Scientist: The target is an IrrE N-terminal-like domain-containing protein from Planctomycetota.

Target sequence: MTTSTSDEFATYLHPFRQLPNLQKRVLFVLKALPPDVQQDFLGDHRFRVELDNYEPGKGWTLFMPTPGPDGGGSRCVVLKPKLDAASEAFAQYVIAHEFAHAFLRNGGWGEITDVEEAADALAATWGFCRPVA

Starting binder: SLFEEAYEAFRKFHRKIYKLMRRLQSGKSSPREVVEELHDFLKENFPDASERLVELVESAYEAGTDDKKEVERFLEEALAIFWMDHYDVEEN

Co-folded model of the target and the binder:
Amino acid sequence: MTTSTSDEFATYLHPFRQLPNLQKRVLFVLKALPPDVQQDFLGDHRFRVELDNYEPGKGWTLFMPTPGPDGGGSRCVVLKPKLDAASEAFAQYVIAHEFAHAFLRNGGWGEITDVEEAADALAATWGFCRPVA
Amino acid sequence: SLFEEAYEAFRKFHRKIYKLMRRLQSGKSSPREVVEELHDFLKENFPDASERLVELVESAYEAGTDDKKEVERFLEEALAIFWMDHYDVEEN
Repeated sequence: MTTSTSDEFATYLHPFRQLPNLQKRVLFVLKALPPDVQQDFLGDHRFRVELDNYEPGKGWTLFMPTPGPDGGGSRCVVLKPKLDAASEAFAQYVIAHEFAHAFLRNGGWGEITDVEEAADALAATWGFCRPVA
Repeated sequence: SLFEEAYEAFRKFHRKIYKLMRRLQSGKSSPREVVEELHDFLKENFPDASERLVELVESAYEAGTDDKKEVERFLEEALAIFWMDHYDVEEN
């Protein structure tokens, strides 16, 4: 089993070219994902990582809270630029938590009753526990 | 920090939007029921929500919106506004 290299992730990192801490943290989390999760994201054009560029009334891909019944819908992760100034632990947790949402959307309707707890649990298995304040 | 607290508030709101979207898409709740529930949730849990968010939710509530696609867009817009309001803390 092989892990993906940073070159495979280059497309995902481009939006963060002016935010070096956030860019580094996004790459770190991507490289820390299990190989099967990495391959799932690399093989799915719906998965993208973007900076927050929401404008009311324009199209954007941030949140369909679930894929449709057949697993359709967006898997785009949108991150706030202010995350660049956040602590390493918090930034990595947020990134992993959002990646967990993107991964879980493959299951469609599933048996998930608490999407935030499910995302935290999955991110924790990847090594990114929710920080305790 | 304010940023961490804003993210926790966002997680709470996102959890609710996710539940409502699932109920709407599965047909377990009507579009109107979904709008009413978000309206009540916002008032109960976020009494200091921005004017923009309150206006969106109140308008949908008062209109009695009952179209599935319109309510789906409404839920997405509400979440986006919340994201902008609570997660994007101003720096001066």

Every structure and outcome here is a prediction, not a measurement.

The first round puts Y7R and F10L into the binder's helix 1. What happens?

Colleague: Y7 rests against target F90, Y93 and V94 and hydrogen-bonds to E98, while F10 has no lasting contact. The pair is strongly disfavored by the calculation. No reliable pose emerges. Arginine may suit that largely nonpolar patch poorly, but either substitution could be responsible.

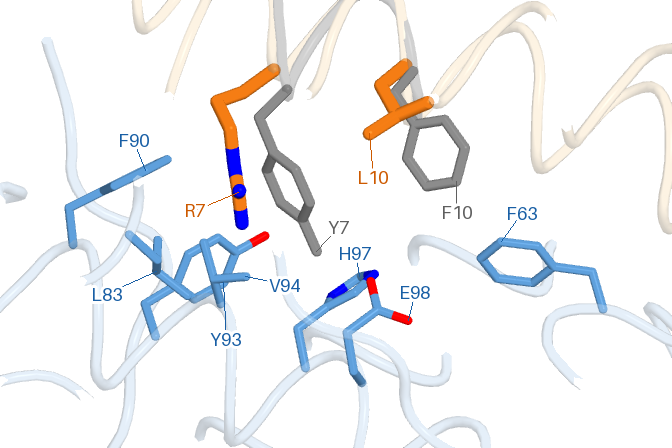
Y7R and F10L overlaid on the earlier pose near F90, Y93 and E98, with old side chains gray, new ones orange and target residues blue. Only one of the repeated predictions is pictured each time, with dashes for its possible hydrogen bonds; the description keeps to bonds found in a majority of the models.

Scientist: What about Y18F with Q25R, further along that helix?

Colleague: Y18 touches target V115, and Q25 touches target W109. Computed binding goes up, making this the parent for further substitutions. F18 nestles among target P67, W109, I112 and V115, while R25 meets P69 and W109. Shedding the hydroxyl plausibly suits those nonpolar neighbors, though neither change is isolated.

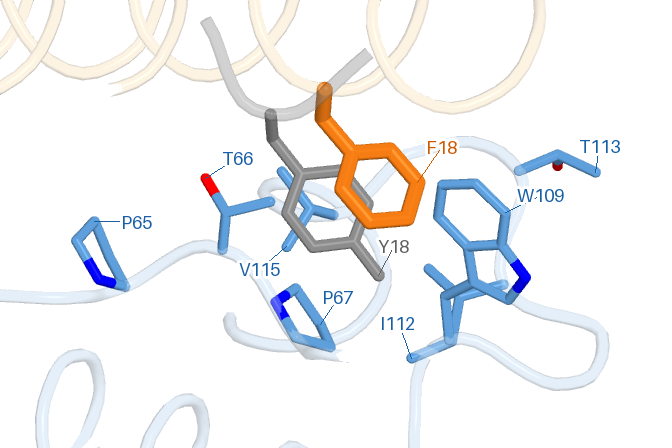
Y18F beside target P67, W109, I112 and V115.

Scientist: And H14R, in the middle of helix 1?

Colleague: H14 contacts target P65, H101 and V115 and hydrogen-bonds to E116. Arginine is predicted to boost binding and is kept. It forms salt bridges with target E98 and E116 and hydrogen-bonds to H101. Its length and positive charge probably let it serve both carboxylates, outweighing some contacts lost elsewhere.

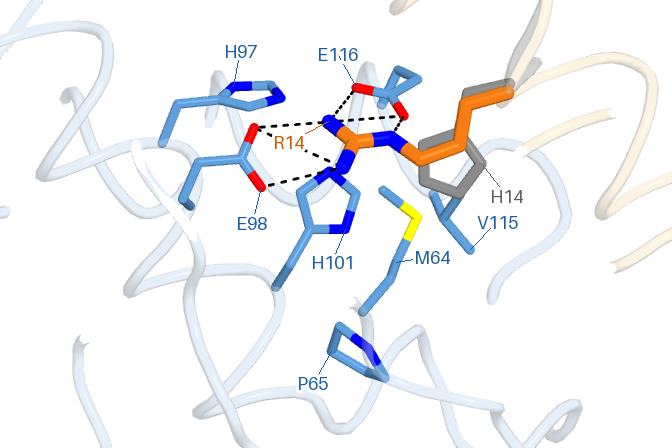
H14R with target E98, H101 and E116.

Scientist: How does Y7W fare?

Colleague: Y7 still lies on target F90, Y93 and V94, bonded to E98. Computed binding goes down, so the parent stays. Tryptophan keeps those neighbors and adds target H97, but the E98 hydrogen bond disappears, as does one from binder R11 to target Y93. The larger ring may fit less comfortably.

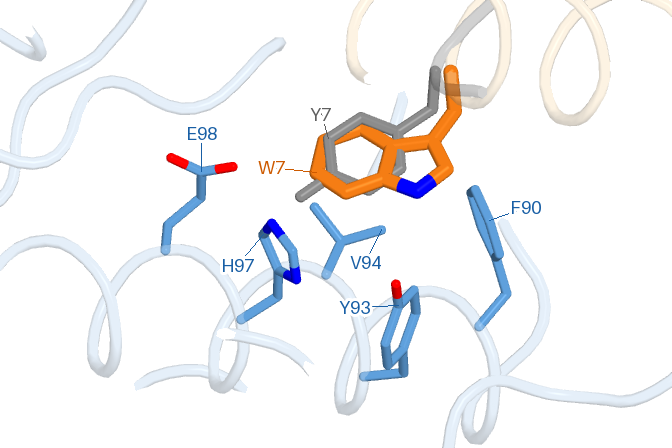
Y7W among target F90, Y93, H97 and E98.

Scientist: What does R52L do in helix 3?

Colleague: R52 makes no consistent contact with the target. The substitution is predicted to be neutral and is not kept. Leucine finds no partner either, which probably explains the indifference.

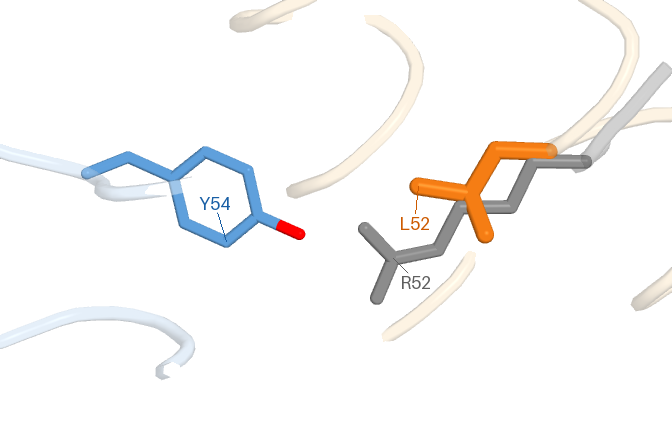
R52L shown with target Y54.

Scientist: Suppose Y7W comes with A80N, in helix 4?

Colleague: Y7 occupies the target's F90 patch, and A80 sits against target Y54 and W60. Together they are predicted to diminish binding, leaving the parent unchanged. W7 again lacks the hydrogen bond to target E98, and N80 only grazes target W60, F63 and M64. Y7W, already disfavored alone, could account for the decline.

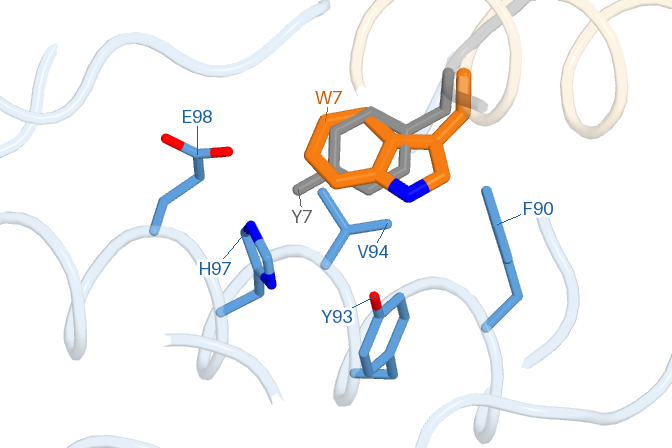
Y7W with target F90, V94, H97 and E98.

Scientist: And E90D, in the binder's tail?

Colleague: E90 only brushes target K82. Computed binding holds about level, and E90 stays. The shorter aspartate keeps both the negative charge and the marginal contact, so little seems to be at stake.

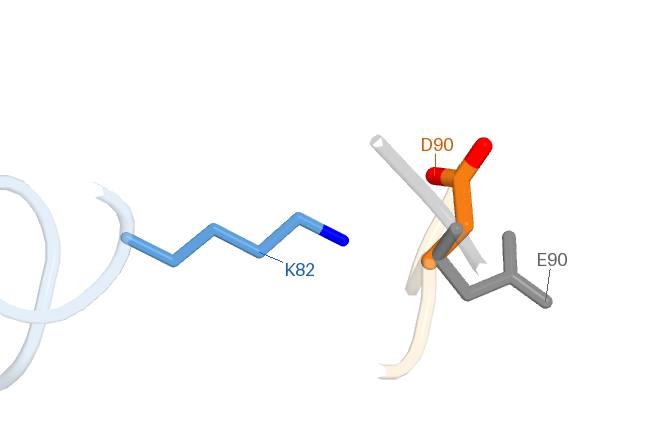
E90D near target K82.

Scientist: The next round pairs R14L with E91D. What follows?

Colleague: R14 bridges target E98 and E116 and bonds to H101, whereas E91, in the tail, has no regular partner. The pair is predicted to be strongly deleterious and is dropped. There is no dependable pose to inspect. Leucine cannot form salt bridges, making it the likelier cause, though E91D is not excluded.

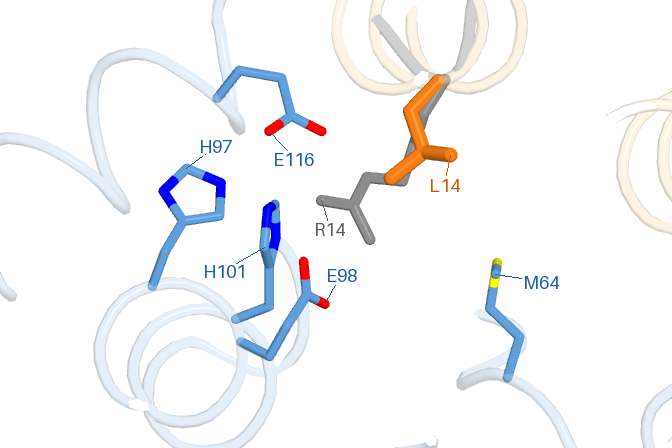
R14L overlaid on the earlier pose near target E98, H101 and E116.

Scientist: What about R11P, within helix 1?

Colleague: R11 pairs with target D120, hydrogen-bonds to Y93 and leans on H97 and E116, although the target's positive R130 is close. Computed binding goes down sharply, so R11 stays. Of those contacts, proline retains only E116. It cannot make arginine's polar interactions and, lacking a backbone amide hydrogen, probably distorts the helix too.

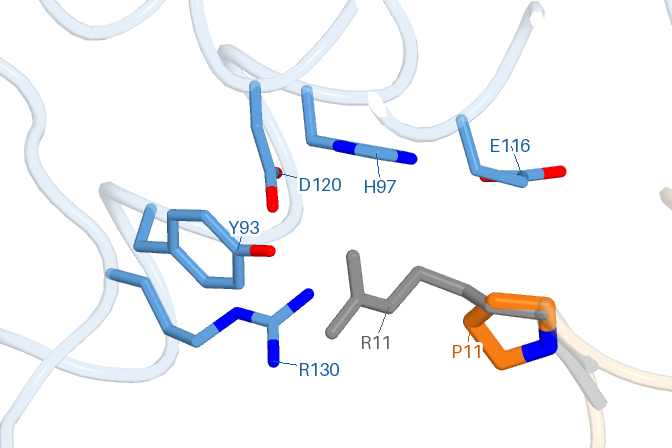
R11P with target Y93, E116, D120 and R130.

Scientist: How about R15Y in helix 1 with M84W in helix 4?

Colleague: R15 forms a salt bridge with target D114 and touches E116, while M84 meets target Y54. The calculation heavily disfavors the combination, and neither is kept. Y15 touches target D114 and hydrogen-bonds to the T113 backbone, and W84 remains on Y54. Losing charge beside an acidic stretch may be costly, but tryptophan's bulk could also contribute.

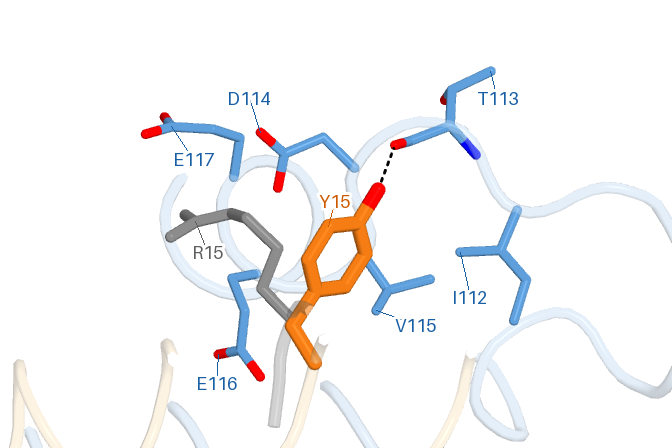
R15Y beside target T113, D114 and E116.

Scientist: And Y7K together with F10Y?

Colleague: Y7 holds its place by target F90, Y93, V94 and E98, and in this parent F10 touches target M64. These substitutions are predicted to diminish binding greatly and are discarded. The binder's placement becomes uncertain. As with arginine, a flexible cation may be a poor replacement for the ring at position 7, but position 10 changes in both rounds.

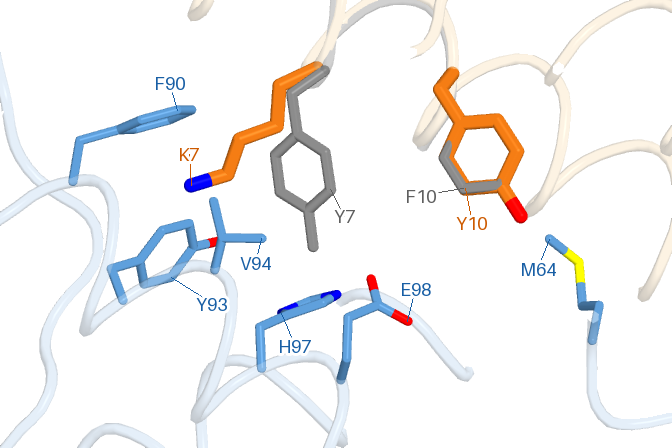
Y7K and F10Y overlaid on the earlier pose near target M64, F90 and E98.

Scientist: What does F3W do at the start of helix 1?

Colleague: F3 lies against target K82, L83, A86 and F90. The predicted effect is neutral, so phenylalanine stays. Tryptophan contacts just K82 and F90, its broader face perhaps making up for the neighbors it loses.

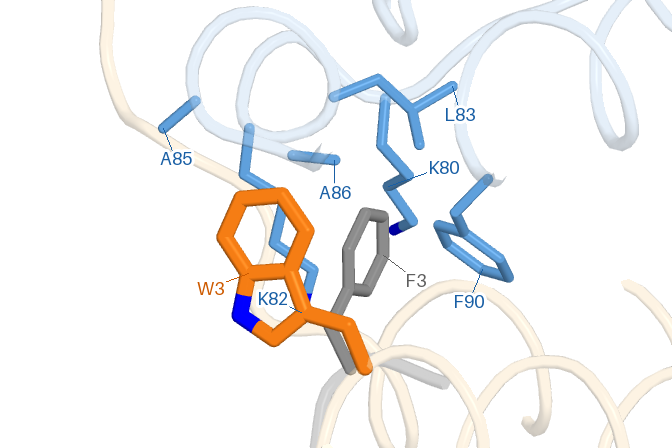
F3W with target K82, L83, A86 and F90.

Scientist: And E8W, on the same helix?

Colleague: E8 makes a salt bridge with target R130. The substitution is predicted to be beneficial and joins the parent. W8 spreads across target F90, Y93 and R130, and covering that surface probably repays the lost charge pair. Other contacts shift as well: binder K19 reaches target D114, while binder Y7 loses its Y93 contact and E98 hydrogen bond, suggesting that bond is dispensable here.

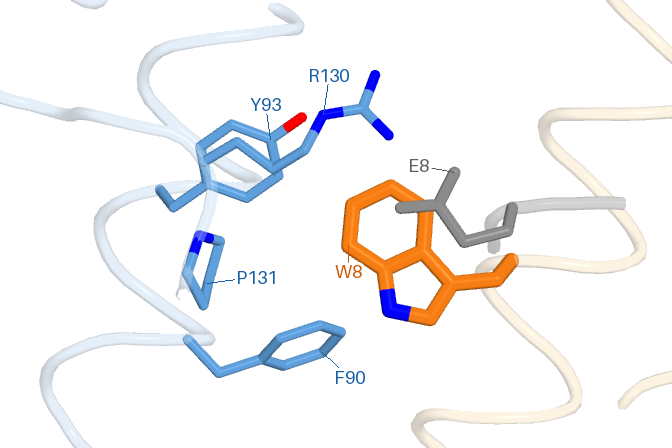
E8W beside target F90, Y93 and R130.

Scientist: What happens with E51D, in helix 3, plus A80N?

Colleague: E51 has no stable target contact, and A80 now touches target Y54 and F63. Computed binding hardly moves, so the parent stands. D51 remains unengaged, while N80 lies against target W60 instead. One modest contact may simply replace another.

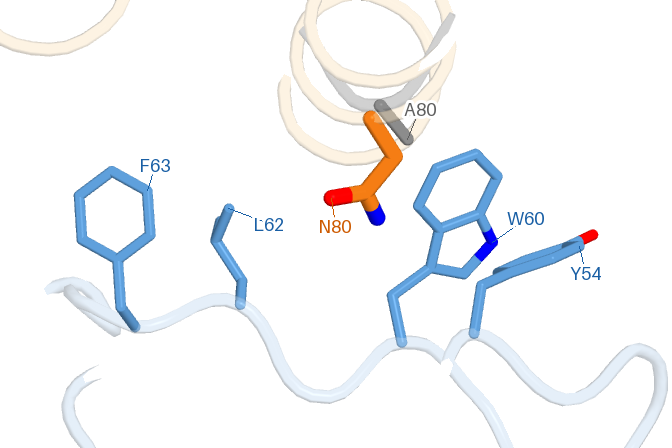
A80N among target Y54, W60 and F63.

Scientist: How does M84Y compare with the parent?

Colleague: M84 rests on target Y54. The substitution is neither favored nor disfavored by the calculation and is not carried forward. Tyrosine keeps that contact and adds a hydrogen bond to the Y54 backbone, whose value may be offset by giving up bonds to water.

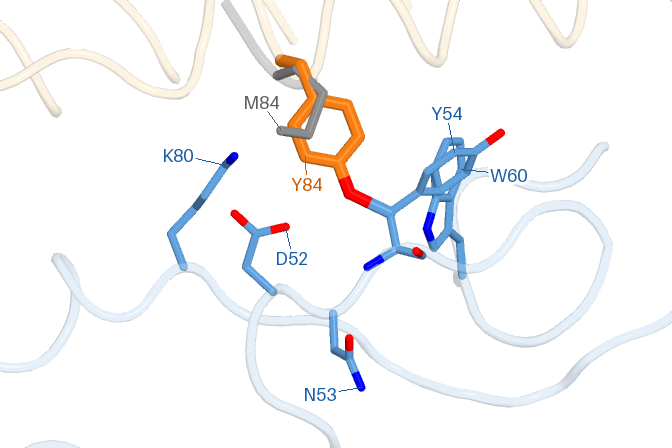
M84Y near target D52, Y54 and W60.

Scientist: What about F3K with R14W?

Colleague: F3 touches target K80, K82, L83 and F90, and R14 contacts target M64 while bridging E98 and E116. Computed binding goes down steeply, and the parent is retained. No trustworthy pose results. Removing both an aromatic contact and the salt bridges is a plausible cause, but their shares cannot be separated.

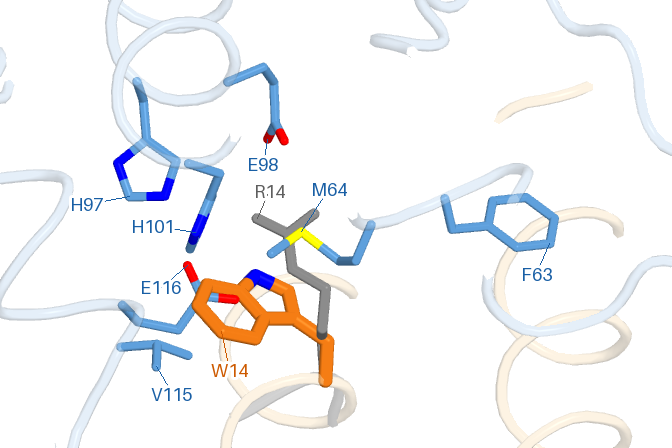
R14W overlaid on the earlier pose near target M64, E98 and E116.

Scientist: And F3Q alone?

Colleague: F3 starts from those same contacts, including target L83 and F90. Glutamine is predicted to be deleterious and is not kept. It holds only target K82, adding a hydrogen bond to its backbone. Since phenylalanine and tryptophan both reach F90 and fare alike, an aromatic face appears more useful here than that bond.

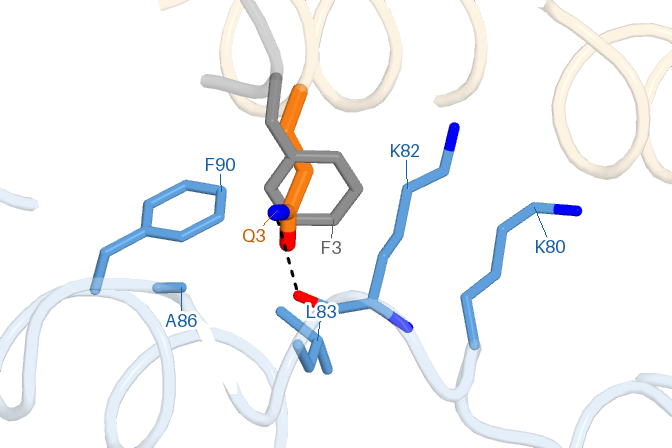
F3Q with target K80, K82, L83 and F90.

Scientist: Which design comes out best overall?

Colleague: The one carrying E8W, H14R, Y18F and Q25R, whose predicted binding is far better than the starting binder's.

Its sequence: SLFEEAYWAFRKFRRKIFKLMRRLRSGKSSPREVVEELHDFLKENFPDASERLVELVESAYEAGTDDKKEVERFLEEALAIFWMDHYDVEEN

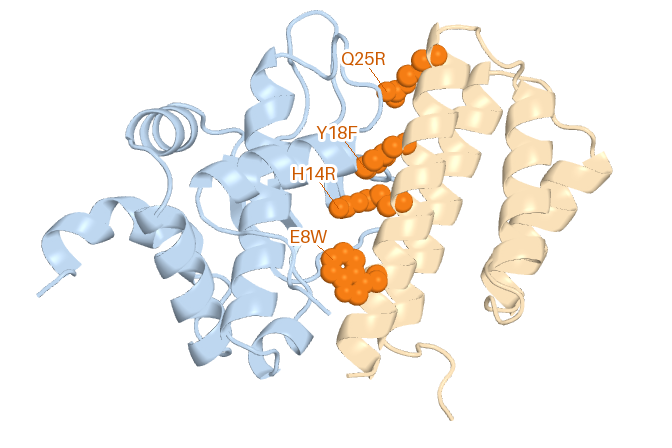
The final complex, with the target pale blue, the binder pale orange and side chains that differ from the start as orange spheres.

Scientist: So what does this target want from a binder?

Colleague: The predictions favor a helix 1 with aromatic groups flanking a positive middle. Binder F3, Y7 and W8 cover the surface around target F90. Binder R11, R14, R15 and K19 pair with the target's acidic E98, D114, E116 and D120, with the clearest case for arginine at 14. Beyond them, nonpolar F18 meets target W109 and V115, and R22 bonds to the backbone of target G110 and I112. On helix 4, W83 engages target D52, F63, V78 and K80, though its importance, like that of R22, is untested.

The calculation tolerates the changes tried at binder positions 51, 52 and 90, along with asparagine at 80 and tyrosine at 84. It argues against proline at 11, glutamine at 3 and tryptophan at 7. Paired substitutions also caution, less conclusively, against a positive charge at 7 or removing arginine from 14 or 15.